# A nanobody against a Turicibacter phosphatase domain

The starting design is a 115-residue nanobody that sits against helical, strand and loop residues of its target, a tyrosine specific protein phosphatases domain-containing protein from Turicibacter. The target sequence may be one domain of that protein.

Target sequence: MEIKIMSQQEAQNWSYDQWMGVALLISILGTHSKIPTFYKNPRIIEKISLTFDDIQTVQENHTLLSEEHCLQIRDFVLEHAEEVECIVIHCYTGVSRAAAIAFAICHLLNLDDTWIWVSERYYPNKYCVHKLNRVLNLGLTEQDIQSRYQYKEKKHQLS

Starting nanobody: QVQLQESGGGLVQAGGSLRLSCAASGSTVSTNLMTWYRQAPGKQREWVATMRRSGKIHYASSVEGRFTLSRDNAKNTVYLQMNSLKPEDTAVYYCNLMDSLQGYWGQGTQVTVSS

Here is the predicted structure of the unmutated complex.
Amino acid sequence: MEIKIMSQQEAQNWSYDQWMGVALLISILGTHSKIPTFYKNPRIIEKISLTFDDIQTVQENHTLLSEEHCLQIRDFVLEHAEEVECIVIHCYTGVSRAAAIAFAICHLLNLDDTWIWVSERYYPNKYCVHKLNRVLNLGLTEQDIQSRYQYKEKKHQLS
Amino acid sequence: QVQLQESGGGLVQAGGSLRLSCAASGSTVSTNLMTWYRQAPGKQREWVATMRRSGKIHYASSVEGRFTLSRDNAKNTVYLQMNSLKPEDTAVYYCNLMDSLQGYWGQGTQVTVSS
């Protein structure tokens, strides 16, 4: 099972020209984003779209990740994960929102999440990580989460 | 221990037919994701067809209408019926079984389509 984090452009390109097996696509859009067009590739067997913004607190005309969003992601993944080889999650940049969702999916499927935290490409949205952990009962302690972000902070200071 | 054995490959003229088989042991074809891939020399491995656990089947656009995926639960085997074969179908064909998020591969079987 592979979990992939992509930018919106990378996911659009991936939908046209991929040799990987059957996949799920989780599309994360911003409240004011245009809906992207994906090629209707037969290997993308299921797709879900969710709308929430890359924010940490309530902001006017913006949407935080909701409890309903978390449950939709869980139900989608648990229903289909054993029928695919790959789960692709994208947001606009593929850095923050998609990385937080990928973190949650790794824990839902009992897969290692280290690759998200050691990579310089990702910085999971903190609000999303905490909400997903609580709502989906992923079982991480506050210390487990804090140590992951402390690793990111130390790596940033040293580079 | 999950094992997969592919068979049925060979040399065939363009327009001909072959039936590939994938026999599984240590796991069950009817309750797991079953996929055929192919890889031609010098190319990346290409997805061909998948049977979902429900029995729903998905085909790559390049083979849809020519290839048919089926299973025989009593023999714990999946089949890929390949009709109207083209030289472009020449490849080693691999079977994959996904059980509990773990993928298992067969050794592959060679299909060669002459013009």

Residues are numbered sequentially along each chain, not by an antibody scheme. All structures and effects on binding described here are computed, and none has been measured.

The nanobody's framework residues Y37, Q44 and W47 lie over the target's W19, G21, V22, P42 and R43. Its CDR loops gather around an acidic stretch, target E82, E83 and E85, and also reach target I45, E46 and L109. Each round mutates the parent, meaning the best design so far, and is judged against it. Mutations are always in the nanobody.

## The loops around target V22 and E83

Round 1 combines T50G and N96T. In the parent, CDR2's T50 rests on target V22 and CDR3's N96 grazes target E85. What verdict does this pair earn?

Unfavourable: predicted binding drops sharply, and no reliable pose emerges. Glycine removes the side chain that meets V22 and may loosen the backbone, but its effect cannot be separated from that of N96T.

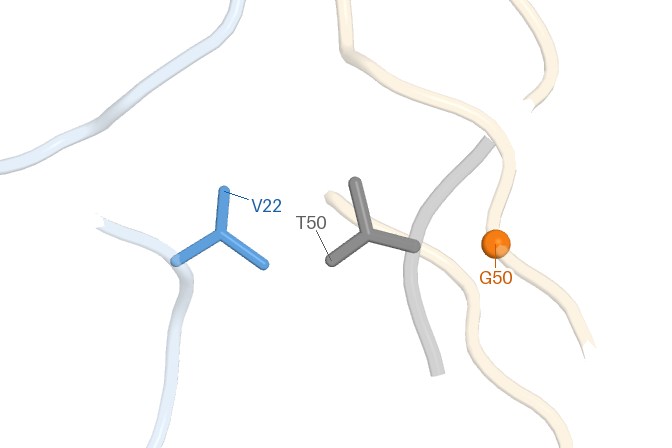
T50G beside target V22, with the old side chain in gray, the new one in orange and target residues in blue. Each close-up shows one of several predicted models, with close polar atoms joined by dashes; the text counts only contacts that most of the models share.

Round 2 makes L33F and L101Q. CDR1's L33 lies against target V22, E83 and V84. CDR3's L101 touches target M1, A81, E82 and L109, and its backbone hydrogen-bonds to that of M1. How does the interaction change?

It is predicted to weaken greatly, with no dependable placement on the target. Phenylalanine may be too rigid and broad for its site, or glutamine too polar for a largely hydrophobic one.

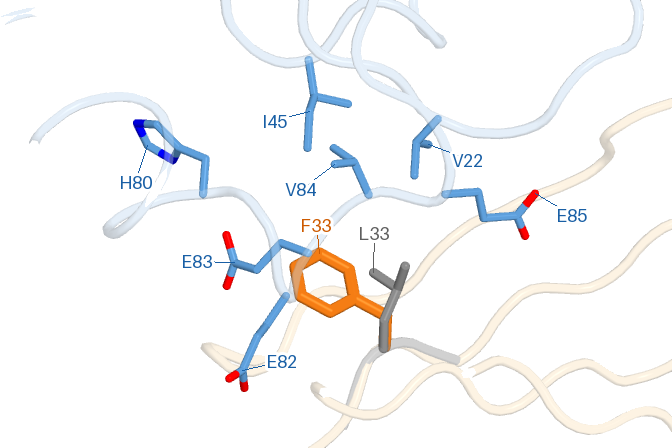
L33F laid onto the parent's pose, near target V22, E83, V84 and E85.

Round 3 makes R52Y alone. CDR2's R52 lies along target I45 and E83 and forms salt bridges with E46 and E83. Would this variant outcompete the parent?

No, it is predicted to lose by a wide margin, and its pose is uncertain. Tyrosine offers packing surface but no positive charge, so the loss of the salt bridges is a likely cause.

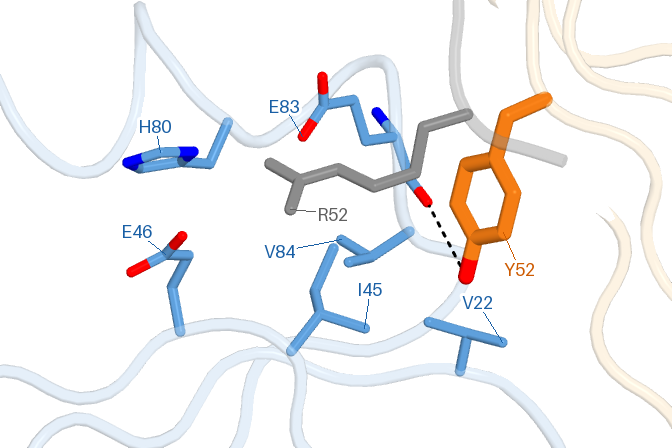
R52Y among target I45, E46, H80 and E83.

Round 4 pairs L33I with R52H, changing the leucine on target V22, E83 and V84 and the arginine that links target E46 and E83. Is the exchange worth making?

Probably not; binding is predicted to fall steeply, and no convincing complex forms. Histidine is short and mostly neutral, so it is unlikely to span the glutamates. Isoleucine's different branching may contribute too.

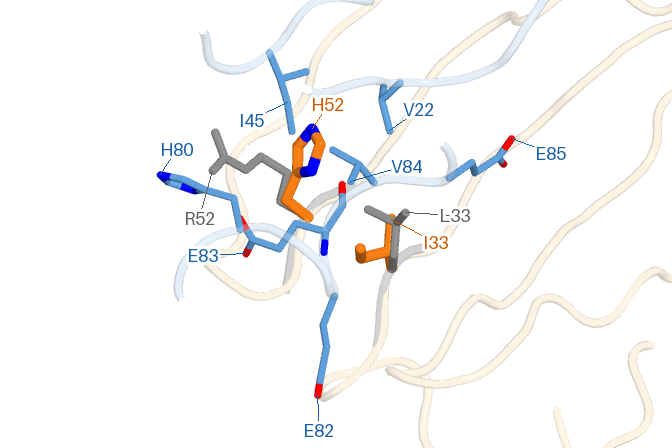
R52H and L33I laid onto the parent's pose, near target V22, I45, E83 and V84.

Round 5 makes R52K and N96S. R52 pairs with target E46 and E83, while N96 only brushes target E85. Does binding rise?

It doesn't; the prediction is far weaker, with no settled pose. Lysine keeps the charge but lacks arginine's flat guanidinium group, which can hydrogen-bond in several directions. That may matter here, although N96S could also be responsible.

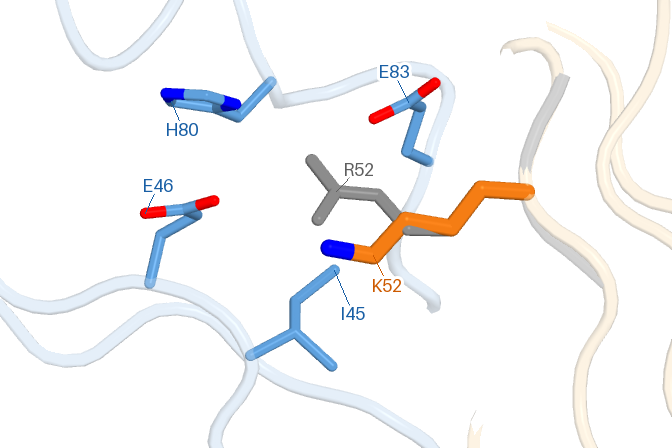
R52K laid onto the parent's pose, beside target I45, E46, H80 and E83.

## The acidic stretch from target E82 to E85

Round 6 combines T31S and M98R. CDR1's T31 has no lasting contact with the target, and CDR3's M98 leans on target E85. Which way does binding move?

Far downward in the prediction, with no trustworthy pose. An arginine beside a glutamate looks reasonable, and the parent's contacts do not explain the result.

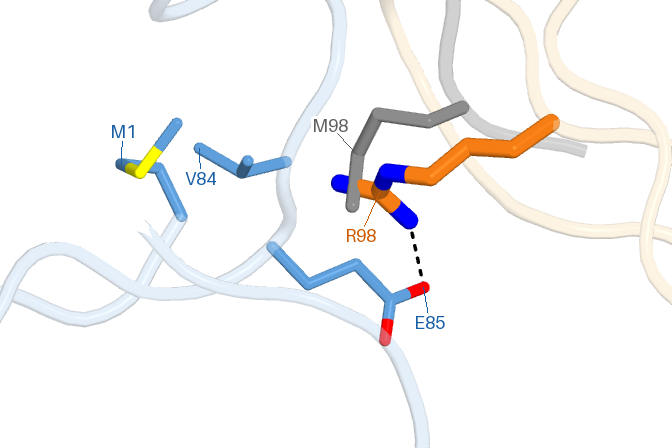
M98R near target M1, V84 and E85.

Round 7 makes L33R and D99R. L33 sits on target V22, E83 and V84, while CDR3's D99 makes no steady contact. What is the verdict?

Favourable: predicted binding goes up, and this variant becomes the parent. R33 forms a salt bridge with target E85, lies against E83 and hydrogen-bonds to its backbone. R99 still has no steady partner. Elsewhere, nanobody R45 meets target M20, R52 packs against E46 and R53 gains a salt bridge to E83. Nanobody Y37 stops packing on E85, Q44 leaves W19, and L101 loses its backbone bond to M1.

Both mutations make the nanobody more positive, which probably suits this acidic surface. R33 has the direct contacts, but the gain belongs to the pair.

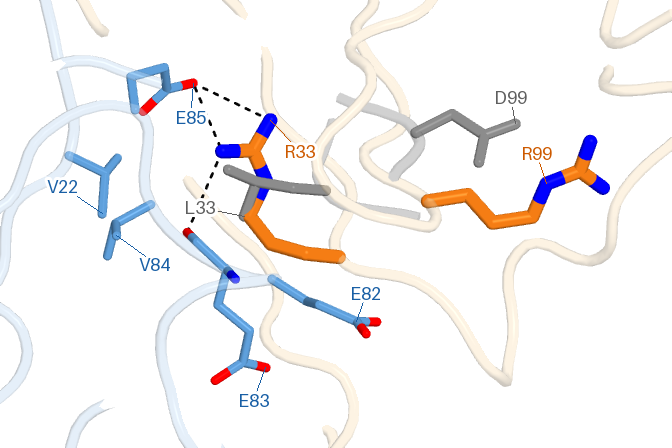
L33R and D99R, shown with target E82, E83, V84 and E85.

Round 8 makes S100T alone, at a CDR3 serine that just reaches target E82. How does this alter the interaction?

The modelled interaction is greatly diminished, and no clear pose remains. So light a contact does not explain the loss. Threonine branches close to the backbone and may disturb the loop's shape.

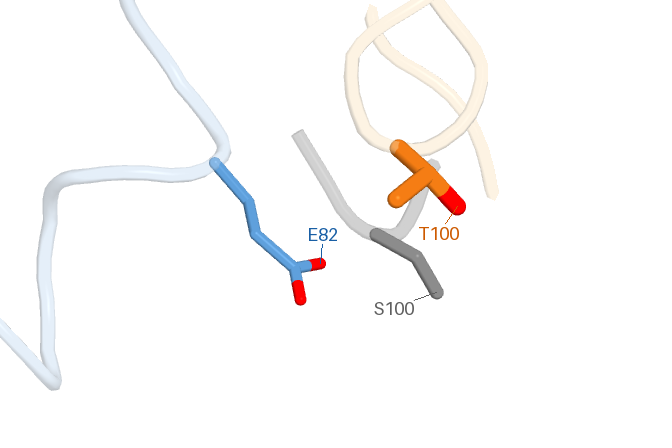
S100T beside target E82.

Round 9 pairs Y59W with S100N. CDR2's Y59 skims target P42, and S100 skims target E82. Would this variant beat the parent?

Yes, it is predicted to bind better, and both mutations are carried forward. W59 still only skims P42, while N100 makes a backbone hydrogen bond to E82. Nanobody R53 gives up its salt bridge with E82. Asparagine may favour a loop shape that presents the backbone well, though W59 could share the credit.

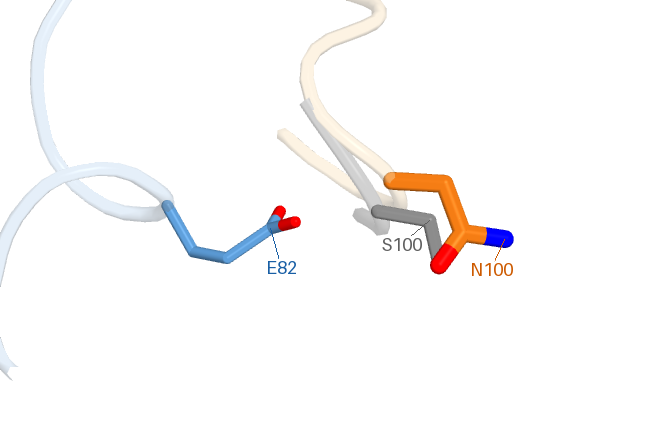
S100N beside target E82.

## The flanks at target I45 and E82

Round 10 makes H58Y and N100R. CDR2's H58 rests on target I45, and N100 bonds through its backbone to target E82. Is this pair worthwhile?

Probably not; a large fall in binding is predicted. Y58 spreads over target V22, P42, R43 and I45, and R100 keeps the backbone bond, but the pose shifts. Nanobody R33 gains contacts with V84 and E85, and T35 hydrogen-bonds to E85, while Y37 loses M20, G21 and its hydrogen bond to E85. The new contacts may not repay the displaced framework.

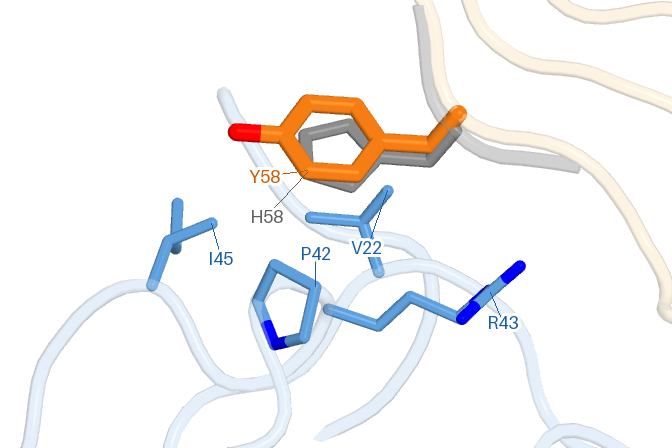
H58Y with target V22, P42, R43 and I45, the old binder laid onto the new pose.

Round 11 combines R33L and H58Y. R33 lies on target E83 and pairs with E85, while H58 touches target I45. Does this raise binding?

No, predicted binding is much lower. L33 touches E83 and V84, and Y58 touches only I45. Nanobody Y37 on E85, T50 on V22 and the R53 salt bridge to E82 return, but Y37 and R45 leave M20 and R52 stops packing on E46. Losing the salt bridge at 33 is a plausible cause, although Y58 has now appeared in two weaker variants.

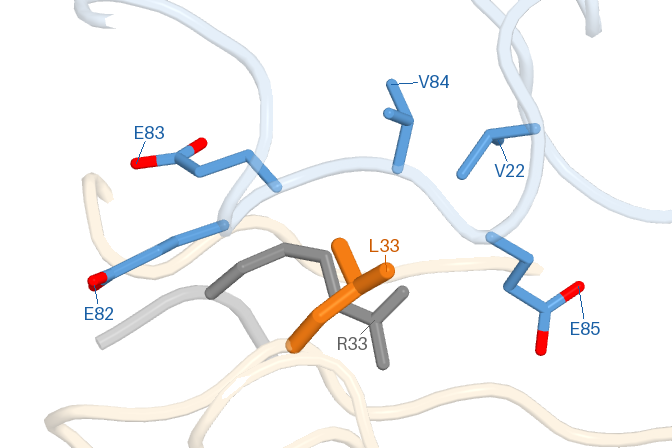
R33L near target V22, E83, V84 and E85.

Round 12 makes N100D and L101I. Both parent residues make backbone hydrogen bonds to target E82, and L101 also nestles against target A81, E82 and L109. In which direction does binding go?

Steeply down in the prediction, leaving no credible pose. Aspartate places a negative charge near E82, and isoleucine moves the branch point toward the backbone. Either could unsettle the loop.

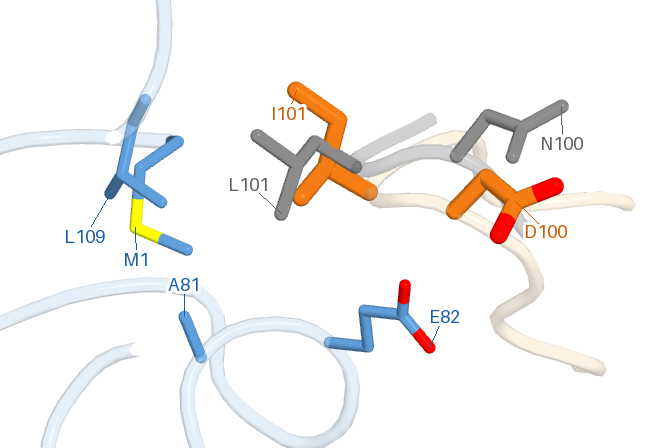
L101I and N100D near target M1, A81, E82 and L109.

## The centre and edge of the acidic patch

Round 13 pairs R33K with R52V. R33 touches target E83 and pairs with E85. R52 packs along target I45, E46 and E83, forms salt bridges with those glutamates, and hydrogen-bonds to H80 and the I45 backbone. How should this variant be judged?

Unfavourably: computed binding drops a long way, and the nanobody finds no reliable position. Valine cannot make R52's polar contacts, which could be reason enough, so little is learned about lysine at 33.

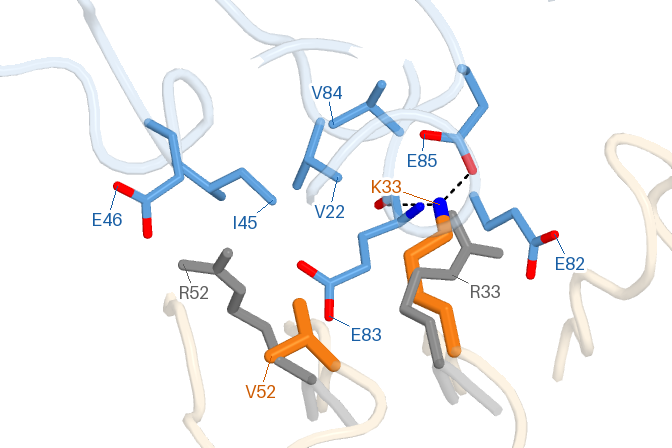
R33K and R52V among target I45, E46, E83 and E85.

Round 14 makes R33L and N100R, replacing the arginine on target E83 and E85 and the asparagine bonded to target E82. What happens to the interaction?

It is predicted to be much weaker. L33 touches only E83, and R100 has no lasting contact. Nanobody Q44 regains W19, T50 regains V22 and R53 pairs with E82 again, but Y37 and R45 leave M20 and R53 loses a hydrogen bond to the E79 backbone. Net charge is unchanged, which suggests that placement matters, though neither mutation is isolated.

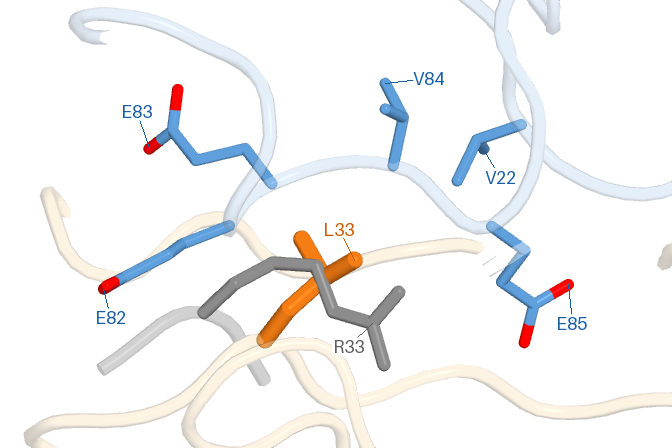
R33L beside target V22, E83, V84 and E85.

Round 15 makes M98R alone, where the methionine rests on target E85. Would this variant outcompete the parent?

Yes, it is predicted to bind better, and it becomes the parent. R98 lies against V84 and E85 and hydrogen-bonds to the V84 backbone. Arginine probably preserves methionine's packing while adding a hydrogen-bond donor and a charge suited to the surroundings.

The same mutation was part of a much weaker variant in round 6. That variant also carried T31S and lacked the mutations since adopted, so either difference could explain the contrast.

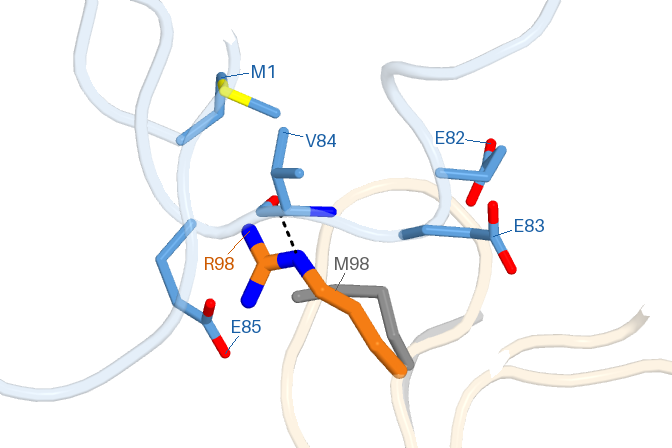
M98R with target M1, V84 and E85.

Round 16 combines R33K and L101W. R33 pairs with target E85, packs against E83 and bonds to its backbone. L101 fits among target M1, A81, E82 and L109, with a backbone bond to E82. Are these changes worth having?

Probably not; predicted binding falls heavily, and the pose is unresolved. Tryptophan may overfill the leucine's site, and lysine may be unable to serve E83 and E85 together.

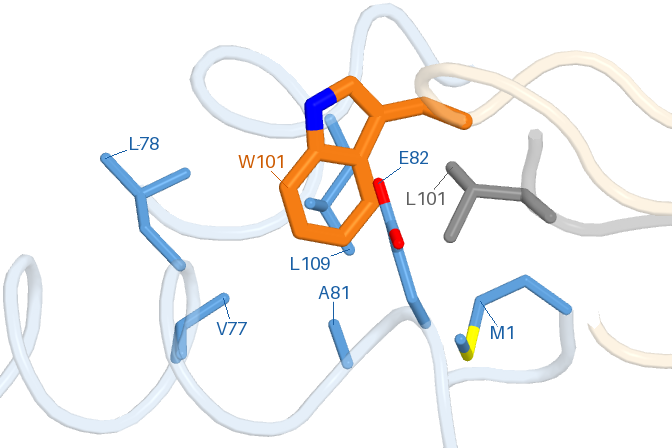
L101W among target M1, L78, A81, E82 and L109.

Round 17 makes R33D and R98Y. R33 engages target E83 and E85, while R98 lies on target V84 and E85 and bonds to the V84 backbone. Does binding increase?

It doesn't; a large decrease is predicted, with no dependable pose. The pair removes two positive charges and puts a negative one beside the glutamates, so repulsion is a likely contributor.

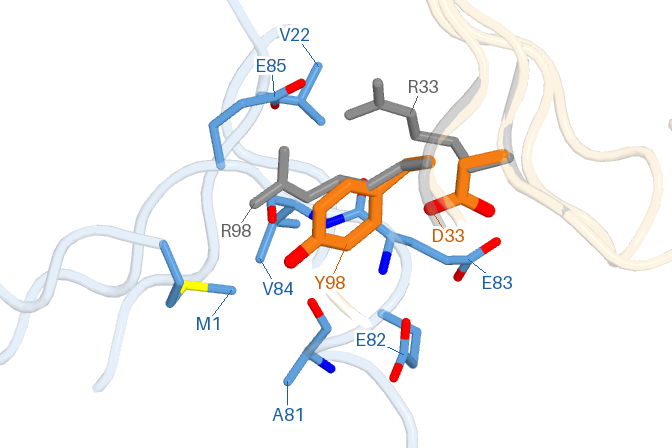
R98Y and R33D laid onto the parent's pose, near target E83, V84 and E85.

Round 18 pairs R52Q with R98K. R52 ties together target I45, E46, H80 and E83, and R98 holds target V84 and E85. Where does binding head?

Sharply downward in the prediction, again without a convincing pose. Glutamine can hydrogen-bond but cannot form salt bridges, and lysine may not reproduce R98's contacts. Their shares of the loss are unknown.

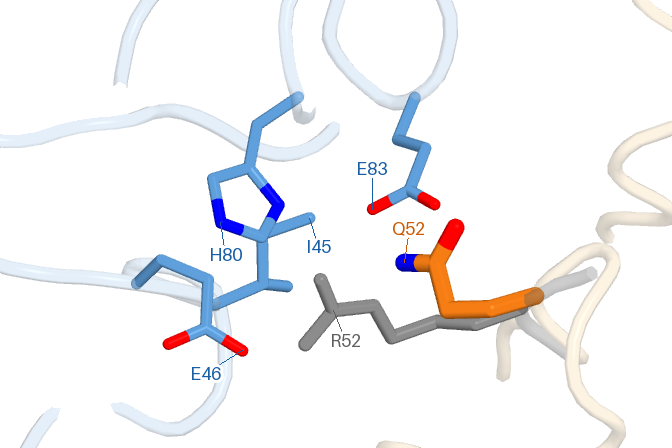
R52Q beside target I45, E46, H80 and E83.

## What this target wants from a binder

The best design comes from round 15 and carries L33R, Y59W, M98R, D99R and S100N. It is predicted to bind far better than the starting nanobody, with a confidently modelled interface.

Best design: QVQLQESGGGLVQAGGSLRLSCAASGSTVSTNRMTWYRQAPGKQREWVATMRRSGKIHWASSVEGRFTLSRDNAKNTVYLQMNSLKPEDTAVYYCNLRRNLQGYWGQGTQVTVSS

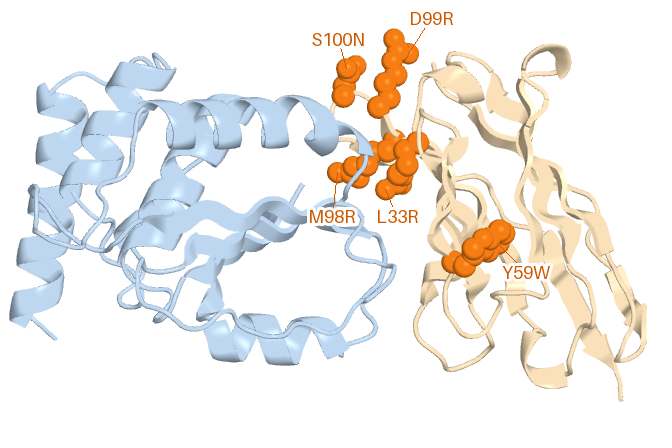
The whole final complex, with the target pale blue, the nanobody pale orange and the side chains that differ from the start as orange spheres.

The predictions favour arginines placed where they can reach the target's glutamates and nearby backbone. Nanobody R52 spans target E46 and E83, R33 engages E83 and E85, R53 reaches E79 and E83, and R98 holds V84. The clearest evidence is at 52 and 98, where single mutations were compared. Every variant lacking R52 has much weaker predicted binding, and lysine at 33, 52 or 98 appears only in losing pairs.

Around this charged centre, the predictions favour keeping leucine at nanobody 101, against target M1, A81 and L109, and asparagine at 100, with its backbone bond to E82. Nanobody H58 covers target I45, while framework residues Y37, R45 and W47 cover the surface from M20 to V22 and at P42 and R43. W59 and R99 come with predicted gains, but have no demonstrated role of their own.

The predictions argue against tyrosine at 52 and threonine at 100. Less certainly, because these changes came in pairs, they argue against acidic residues at 33 or 100, tyrosine at 58 and any of the tested replacements for L101. Extra contacts at one position are not enough to expect better binding if the framework loses its hold.